User: An arginine sits in a loop of the target, an XRE family transcriptional regulator from Bacillota, with a lysine on one side and a threonine on the other. I have an antibody Fv designed against this site.

Target sequence: MRNNLRNVRIEKGFKDVEELAGLLGISASYYYKIEQGKRTPSINLAKNIADELDHTVDELFFNNKLDVSSRCQGQSITKEVI

Starting Fv: VH: QVQLVQSGAEVKKPGSSVKVSCKSSGGSIRNVRTSWVRQAPGQGLDWMGGIIPFFGSIAYAQKFQGRVTISADIFSNTAYMELNSLTSEDTAVYFCARESDGYPPSALAVWGQGTTVTVSS VL: QSALTQPPAVSGTPGQRVTISCSGSDSNDDLDFVNWYQQFPGTAPKLLIYSDNKRSSVVPDRFSGSKSGTSASLAISGLQSEDEAEYYCAADGGEDDEEVFGGGTQLTVL

Computed backbone of the complex, before any changes:
């Protein structure tokens, strides 16, 4: 499960995956497989997902700890896990 | 413009290993999946596994799990497939193939010429 | 999908339309990103159709793909003798980045 990807999708208002998948030109089923970690996208698809969600590929697809509530506090992000 | 050139034919004895190379020109292998597909004489296509170097993503078909090792060298732009514990049933043509640079990522748009591996005693 | 089923052979005459089916084994999981490959004897496969219904470059428009639920189809209209080849469907294997090929269909042009 790519939890960062899932959480950001929901926060950006894509509660129903079909809208996001439609913008990406993929099926909702394929998008869910990416989110579940069952499918690794190409870098181009990963970049398009990141652009639609206004995040970086690193934030969404590499196992970085996201603290959404403190993200904008100006505190240095310490990537001690993942 | 992307081309995949594979290493030459191999004749192997049962129990040995083979390592096939797949050099890409005209495009980096870093950002796309390179897959290995084999075809025994008169048989269909059999997906063995694939690698996306950027993600460090390596996948193997369950049938080959434990016998196959797939790797890549970004500096030489070359992917490798090694198959161990060979039997006569591993006699086949081994293809490398890679995704297109666009999406979706699963289509094998470019194929190497194939490498014939013959396993005989 | 753990397996893709294709008929082992189909045939047609020049000028006719033929179809090649590809069926997934899991009725609760629709096929995604079905690709079709053409292979002539002694050569590497060639991508014909990607993303269910999009033609690869330089592929004639008489080749078309479609998908409905757990099934996909390759149609070849205006059949020509040079279309005699083996045809494979491929789709997502469902887990751990696996891919799966169908068993292949030999097309004979009579």
């Amino acid at each position: 499960m790519r939890n960062n990807l899932r959480n950001v999708r929901i926060e950006k208002g894509f509660k129903d995956v079909e809208e996001l998948a439609g913008l990406l030109g993929i099926s909702a089923s394929y998008y869910y497989k990416i989110e579940q970690g069952k499918r690794t996208p190409s870098i181009n698809l990963a970049k398009n997902i990141a652009d639609e969600l206004d995040h970086t590929v690193d934030e969404l697809f590499f196992n970085n700890k996201l603290d959404v509530s403190s993200r904008c506090q100006g505190q240095s992000i310490t990537k001690e896990v993942i | 413009q992307v081309q995949l050139v594979q290493s030459g034919a191999e004749v192997k004895k049962p129990g040995s290993s083979v390592k096939v190379s797949c050099k890409s020109s005209g495009g980096s292998i870093r950002n796309v999946r390179t897959s290995w597909v084999r075809q025994a004489p008169g048989q269909g296509l059999d997906w063995m596994g694939g690698i996306i170097p950027f993600f460090g993503s390596i996948a193997y078909a369950q049938k080959f799990q434990g016998r196959v090792t797939i790797s890549a060298d970004i500096f030489s732009n070359t992917a490798y497939m090694e198959l161990n514990s060979l039997t006569s049933e591993d006699t086949a043509v081994y293809f490398c193939a890679r995704e297109s640079d666009g999406y979706p990522p699963s289509a094998l748009a470019v194929w190497g010429q194939g490498t014939t591996v013959t396993v005989s005693s | 999908q753990s397996a893709l089923t294709q008929p082992p052979a189909v045939s047609g005459t020049p000028g006719q339309r033929v179809t090649i089916s590809c069926s997934g084994s899991d009725s609760n999981d629709d096929l995604d990103f079905v690709n079709w490959y053409q292979q002539f004897p002694g050569t590497a496969p060639k991508l014909l159709i990607y993303s269910d219904n999009k033609r690869s470059s330089v592929v004639p428009d008489r080749f078309s793909g479609s998908k409905s639920g757990t099934s996909a189809s390759l149609a070849i209209s205006g059949l020509q003798s040079e279309d005699e080849a083996e045809y494979y469907c491929a789709a997502d294997g469902g887990e751990d980045d696996e891919e799966v090929f169908g068993g292949g269909t030999q097309l004979t042009v009579l």

How does it sit?

Advisor: All structures and binding effects here come from prediction, not measurement. Numbering is sequential along each chain; H: and L: mark the binder's heavy and light chains, and unprefixed residues are the target's.

Your arginine is Arg39, between Lys38 and Thr40, facing the acidic CDR-L3. CDR-H2 covers Ile43, Phe61 and Phe62, CDR-H3 lies by Ser42 and Asn44, and CDR-L1 meets Tyr30. Each trial is compared with the parent, the best design so far.

User: What happens with H:Ser57Glu in CDR-H2 and L:Asp97Trp in CDR-L3?

Advisor: The pair is computed to be strongly unfavorable. Both original residues hydrogen-bond to Thr40, and L:Asp97 also holds Lys38 and Arg39 through its backbone. The variant has no reliable placement, perhaps because larger side chains crowd this loop.

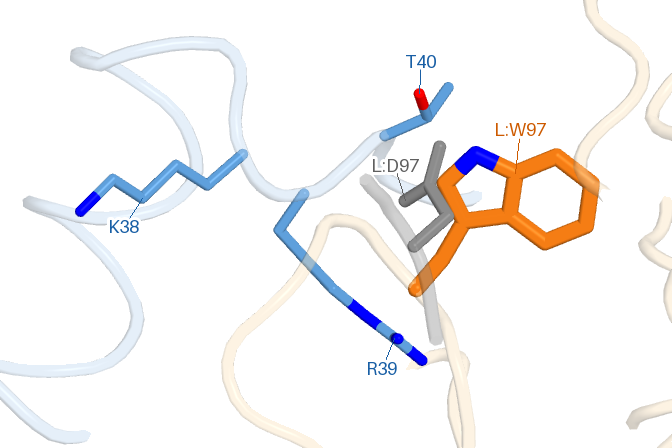
L:Asp97Trp beside Lys38, Arg39 and Thr40, with the old side chain gray, the new one orange and target residues blue. Each close-up shows one of several predicted models, with close polar atoms joined by dashes; the text follows the consensus of the predictions, so the two can differ.

User: And L:Asp32Phe in CDR-L1?

Advisor: Predicted binding is about the same, so the parent stays. The aspartate hydrogen-bonds to Ser27 and touches Tyr30, whereas the ring rests against Ser29 and Lys33. New packing may offset the lost bond.

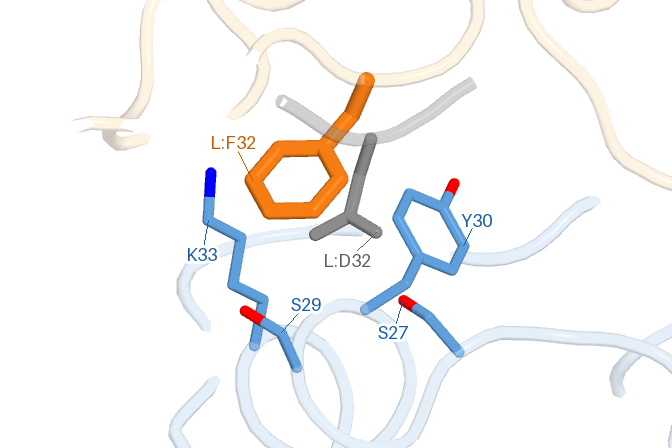
L:Asp32Phe near Ser27, Ser29, Tyr30 and Lys33.

User: What about H:Pro105Leu in CDR-H3, with L:Phe33Tyr and L:Glu95Asp?

Advisor: This design is predicted to bind more tightly and becomes the parent. H:Leu105 lies against Tyr30, where the proline met Pro41 and Ser42. L:Tyr33 keeps the ring contacts with Ile26 and Tyr30 and adds a hydrogen bond to the Ser27 backbone. L:Asp95 turns simple contact with Lys38 into a salt bridge. Any of these could contribute.

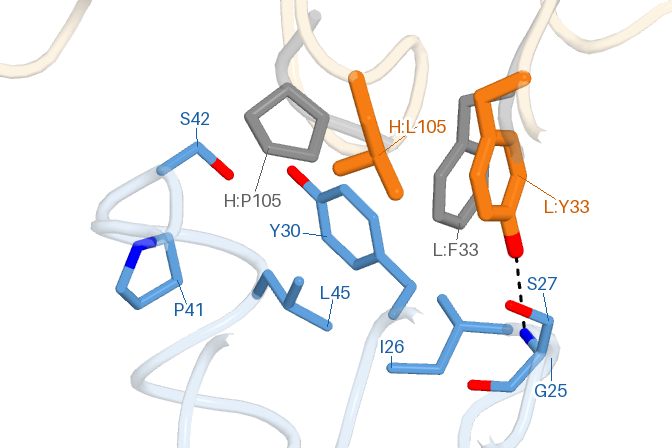
L:Phe33Tyr and H:Pro105Leu with Ile26, Ser27, Tyr30, Pro41 and Ser42.

User: How does L:Asp92Leu in CDR-L3 fare?

Advisor: It is less likely to bind, by the model. Leucine touches Tyr30 and Arg39 but gives up the aspartate's salt bridges to Lys33 and Arg39, and L:Asp97 loses its own bridge to Arg39. This basic patch probably prefers a negative charge.

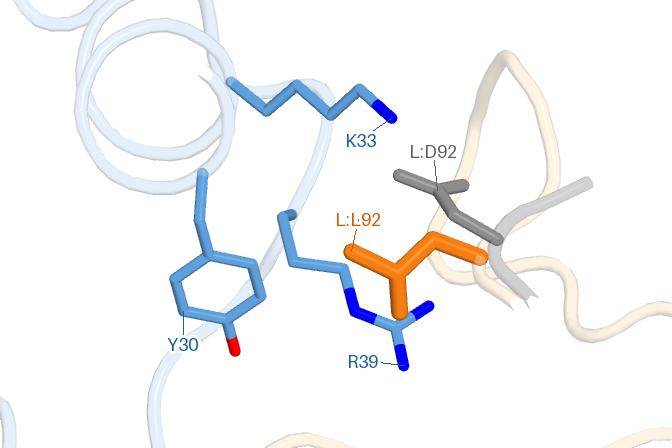
L:Asp92Leu among Tyr30, Lys33 and Arg39.

User: Suppose it is L:Asp92Glu, with H:Leu105Met?

Advisor: The pair is computed to be roughly neutral and is not kept. Methionine retains Tyr30 and reaches Leu45. Glutamate touches Arg39, but the salt bridges from L:92 and L:97 disappear. Keeping the charge nearby may suffice, or methionine may compensate.

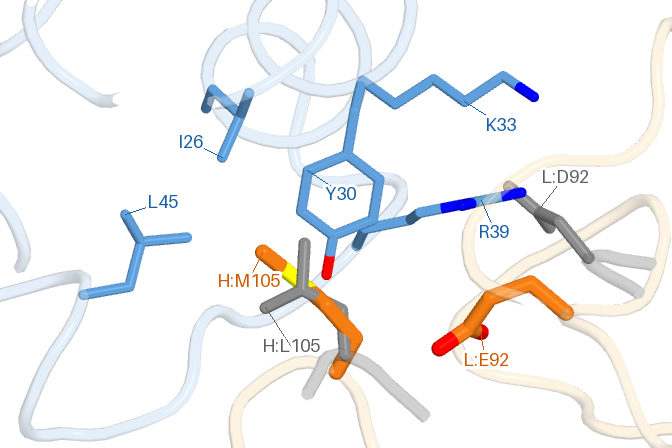
L:Asp92Glu and H:Leu105Met with Tyr30, Lys33, Arg39 and Leu45.

User: What of H:Arg33Asn in CDR-H1, plus L:Gly94Tyr and L:Glu98Trp?

Advisor: The model makes binding far less likely. In the parent, H:Arg33 hydrogen-bonds to the Thr40 backbone despite sitting near the similarly charged Arg39, L:Gly94 grazes Lys38, and the L:Glu98 backbone bonds to Arg39. No dependable arrangement emerges for the variant; new aromatic bulk could distort CDR-L3.

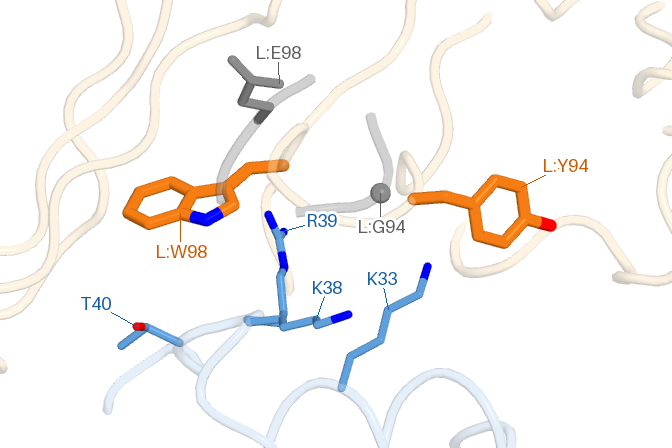
L:Glu98Trp and L:Gly94Tyr near Lys38, Arg39 and Thr40.

User: And L:Asp92Glu, L:Asp95Ser and L:Asp97Leu together?

Advisor: They are predicted to make it bind more weakly. L:Glu92 bridges to Arg39 but not Lys33, and L:Ser95 loses the bridge to Lys38. L:Leu97 only brushes Thr40, giving up the aspartate's bonds along Lys38 to Thr40. L:Asp96 picks up some contacts, apparently too little to make up for the lost acids.

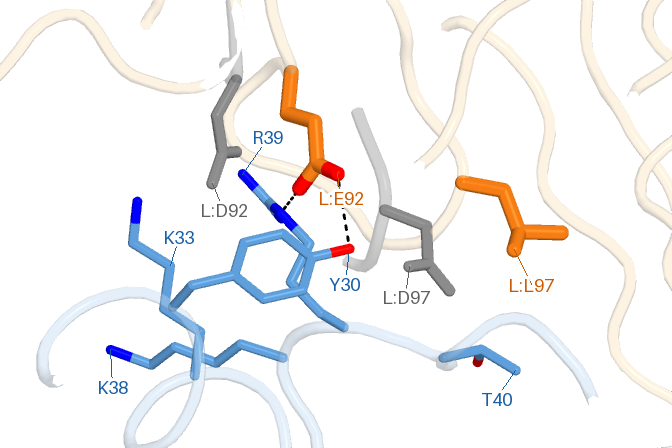
L:Asp92Glu and L:Asp97Leu with Lys33, Lys38, Arg39 and Thr40.

User: What do H:Tyr103Asn and H:Pro104Ile do in CDR-H3?

Advisor: Together they are computed to be strongly favorable, and both carry forward. The tyrosine's hydrogen bond to Asn48 goes, but the H:Asn103 backbone bonds to Ser42 and Asn44. Where proline made no lasting contact, H:Ile104 bonds to Ser42 through its backbone and nestles against Asn44 and Leu45. The loop seems to settle closer to the start of this helix.

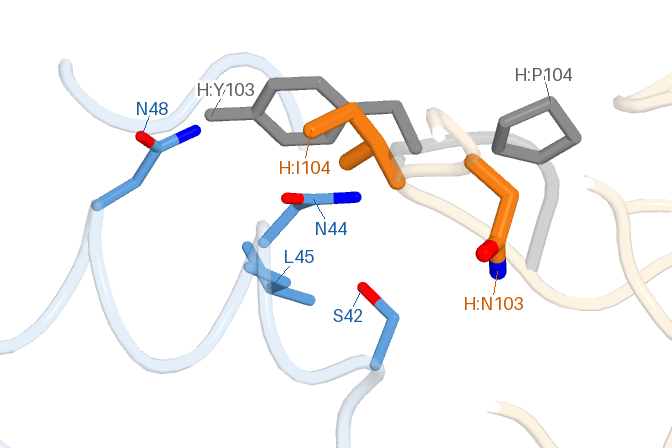
H:Tyr103Asn and H:Pro104Ile with Ser42, Asn44, Leu45 and Asn48.

User: How about H:Asn31Met in CDR-H1, with H:Asn103Asp and H:Ile104Pro?

Advisor: Weaker binding is predicted. H:Met31 touches Ile43 as asparagine does. Both CDR-H3 positions keep their backbone bonds to Ser42, but H:Asp103 loses the bond to Asn44, and H:Pro104 no longer packs against Asn44 and Leu45. Those losses are plausible causes, though the changes cannot be separated.

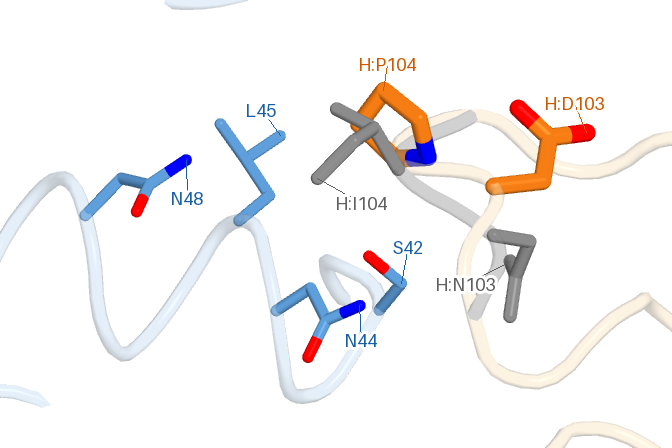
H:Ile104Pro and H:Asn103Asp with Ser42, Asn44 and Leu45.

User: What does L:Gly93Val do alone?

Advisor: It is computed to be highly unfavorable. Both residues merely skim Arg39, so direct contacts don't explain this. CDR-L3 may need a backbone shape that glycine allows and a branched side chain resists.

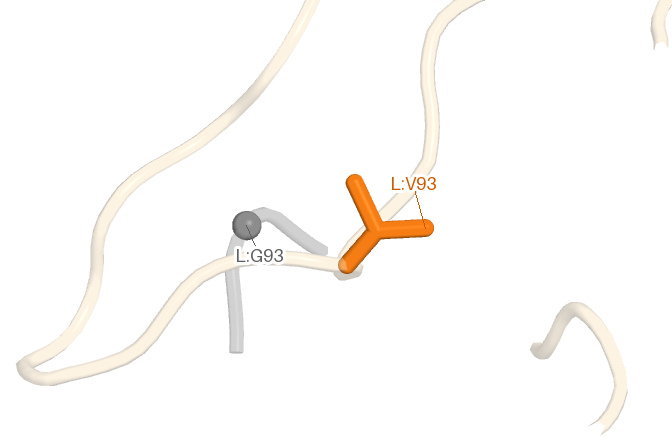
L:Gly93Val in close-up.

User: And H:Asn31Arg, H:Gly56His and L:Asp32Asn?

Advisor: That combination is much less likely to bind, by the model. In the parent, H:Asn31 meets Ile43, H:Gly56 in CDR-H2 grazes Ile82, and L:Asp32 hydrogen-bonds to Ser27 and Ser29. The variant's position is too uncertain to assign contacts. Since L:32 tolerates phenylalanine earlier, lost charge there seems an insufficient explanation.

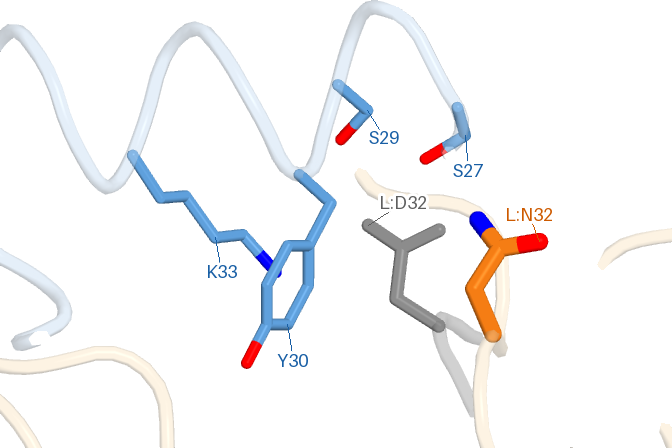
L:Asp32Asn near Ser27, Ser29, Tyr30 and Lys33.

User: What about L:Asp97Tyr with L:Glu99Trp, also in CDR-L3?

Advisor: The variant is predicted to bind far more weakly. Both acids form salt bridges with Arg39 in the parent. Tyrosine manages only a backbone bond to Arg39, losing Lys38 and Thr40, while tryptophan finds no lasting partner. CDR-H3 also loses contacts with Asn44, suggesting the disturbance spreads.

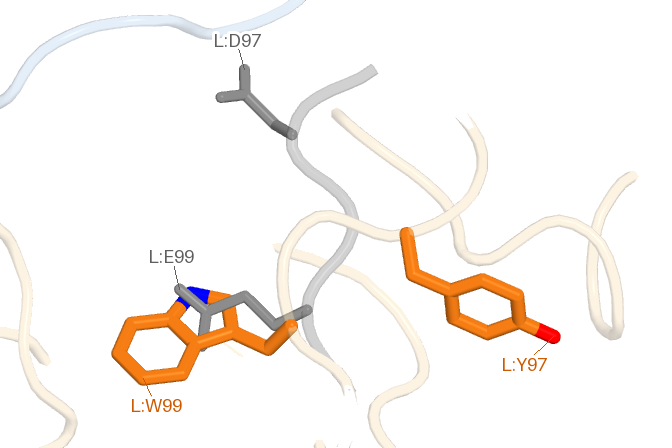
L:Asp97Tyr and L:Glu99Trp in close-up.

User: How do H:Phe55Glu, L:Tyr33Arg and L:Gly94Leu turn out?

Advisor: They are computed to be very unfavorable. H:Phe55 in CDR-H2 normally lies against Thr40, Pro41, Phe61 and Phe62, L:Tyr33 against Ile26 and Tyr30, and L:Gly94 at the edge of Lys38. The model cannot place this variant with confidence. Charges probably suit those largely nonpolar ring sites poorly, and leucine may strain CDR-L3.

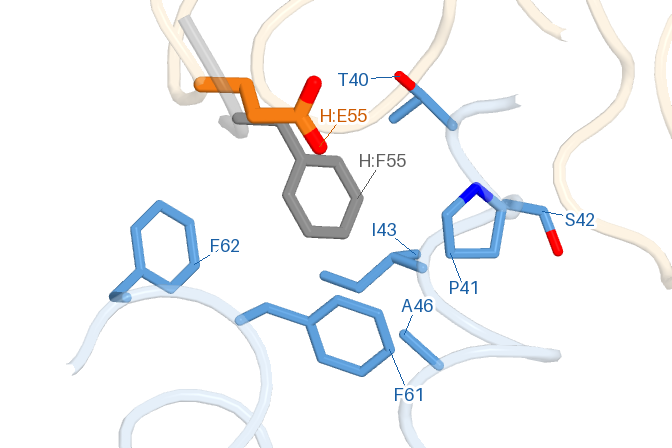
H:Phe55Glu near Thr40, Pro41, Phe61 and Phe62.

User: And H:Ile104Phe by itself?

Advisor: By the model, binding becomes far less likely. Phenylalanine keeps none of isoleucine's contacts with Ser42, Asn44 and Leu45, and neighboring H:Asn103 loses its backbone bonds too. The ring is presumably too bulky for the loop to sit close.

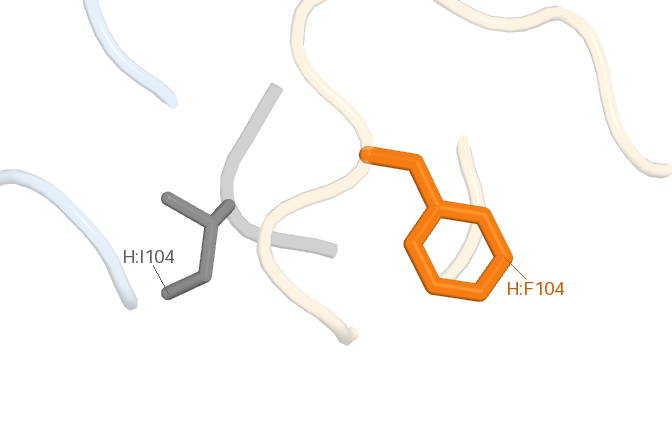
H:Ile104Phe in close-up.

User: What about H:Ile52Phe in CDR-H2?

Advisor: Tighter binding is predicted, making this the new parent. Isoleucine touches only Thr40, while phenylalanine also covers Ser42 and Ile43. There appears to be room here for a broader nonpolar side chain.

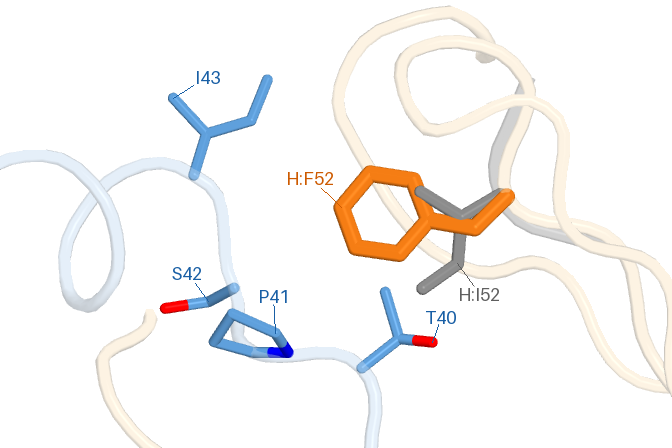
H:Ile52Phe with Thr40, Ser42 and Ile43.

User: And H:Phe55Trp with L:Asp97Ser?

Advisor: The pair is computed to be unfavorable. Tryptophan keeps the phenylalanine's contacts, reaches Ala46 and hydrogen-bonds to the Pro41 backbone. Serine, however, only brushes Lys38 to Thr40, where aspartate bonds extensively, and L:Glu98 and L:Glu99 lose their bonds to Arg39. The cost likely comes from serine, but tryptophan is untested alone.

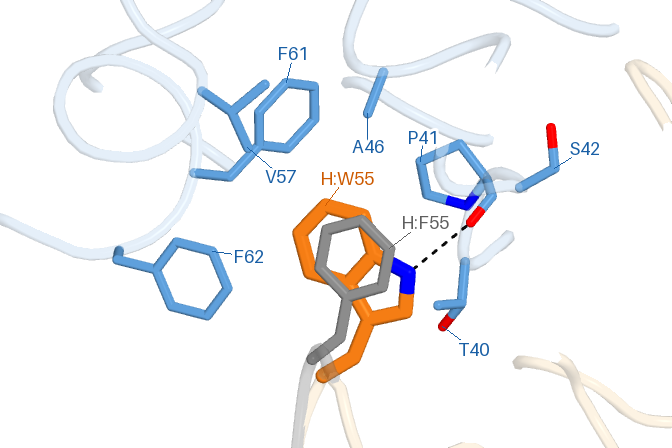
H:Phe55Trp with Pro41, Ala46, Phe61 and Phe62.

User: Which design comes out best, and what does this target want?

Advisor: The best carries H:Ile52Phe, H:Tyr103Asn, H:Pro104Ile, H:Pro105Leu, L:Phe33Tyr and L:Glu95Asp. It is predicted to bind much more tightly than the starting Fv, with a confidently modelled interface.

Final sequence: VH: QVQLVQSGAEVKKPGSSVKVSCKSSGGSIRNVRTSWVRQAPGQGLDWMGGIFPFFGSIAYAQKFQGRVTISADIFSNTAYMELNSLTSEDTAVYFCARESDGNILSALAVWGQGTTVTVSS VL: QSALTQPPAVSGTPGQRVTISCSGSDSNDDLDYVNWYQQFPGTAPKLLIYSDNKRSSVVPDRFSGSKSGTSASLAISGLQSEDEAEYYCAADGGDDDEEVFGGGTQLTVL

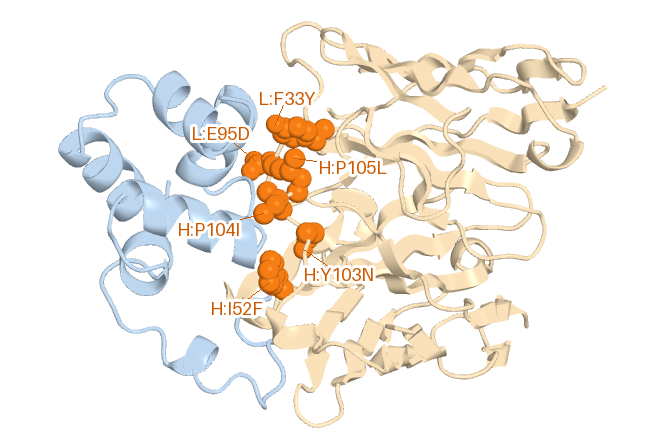
The whole final complex, target pale blue and binder pale orange, with side chains that differ from the start as orange spheres.

The predictions favor an acidic CDR-L3 facing Lys33, Lys38 and Arg39, with a negative charge at L:92, glycine at L:93 and aspartate at L:97, which also bonds to Thr40. Every variant replacing L:Asp97 fares worse, though always alongside other changes.

They favor aromatic rings at H:52, H:54 and H:55 over Thr40, Ile43, Phe61 and Phe62. In CDR-H3, they favor H:Asn103 and H:Ile104, whose backbones bond to Ser42 while the isoleucine packs against Asn44 and Leu45. Around Tyr30, the preferred design has L:Tyr33 and a nonpolar H:105.

They argue against stripping acids from CDR-L3, crowding its glycines or placing a large ring at H:104, and, less certainly, against charges at H:55 and L:33.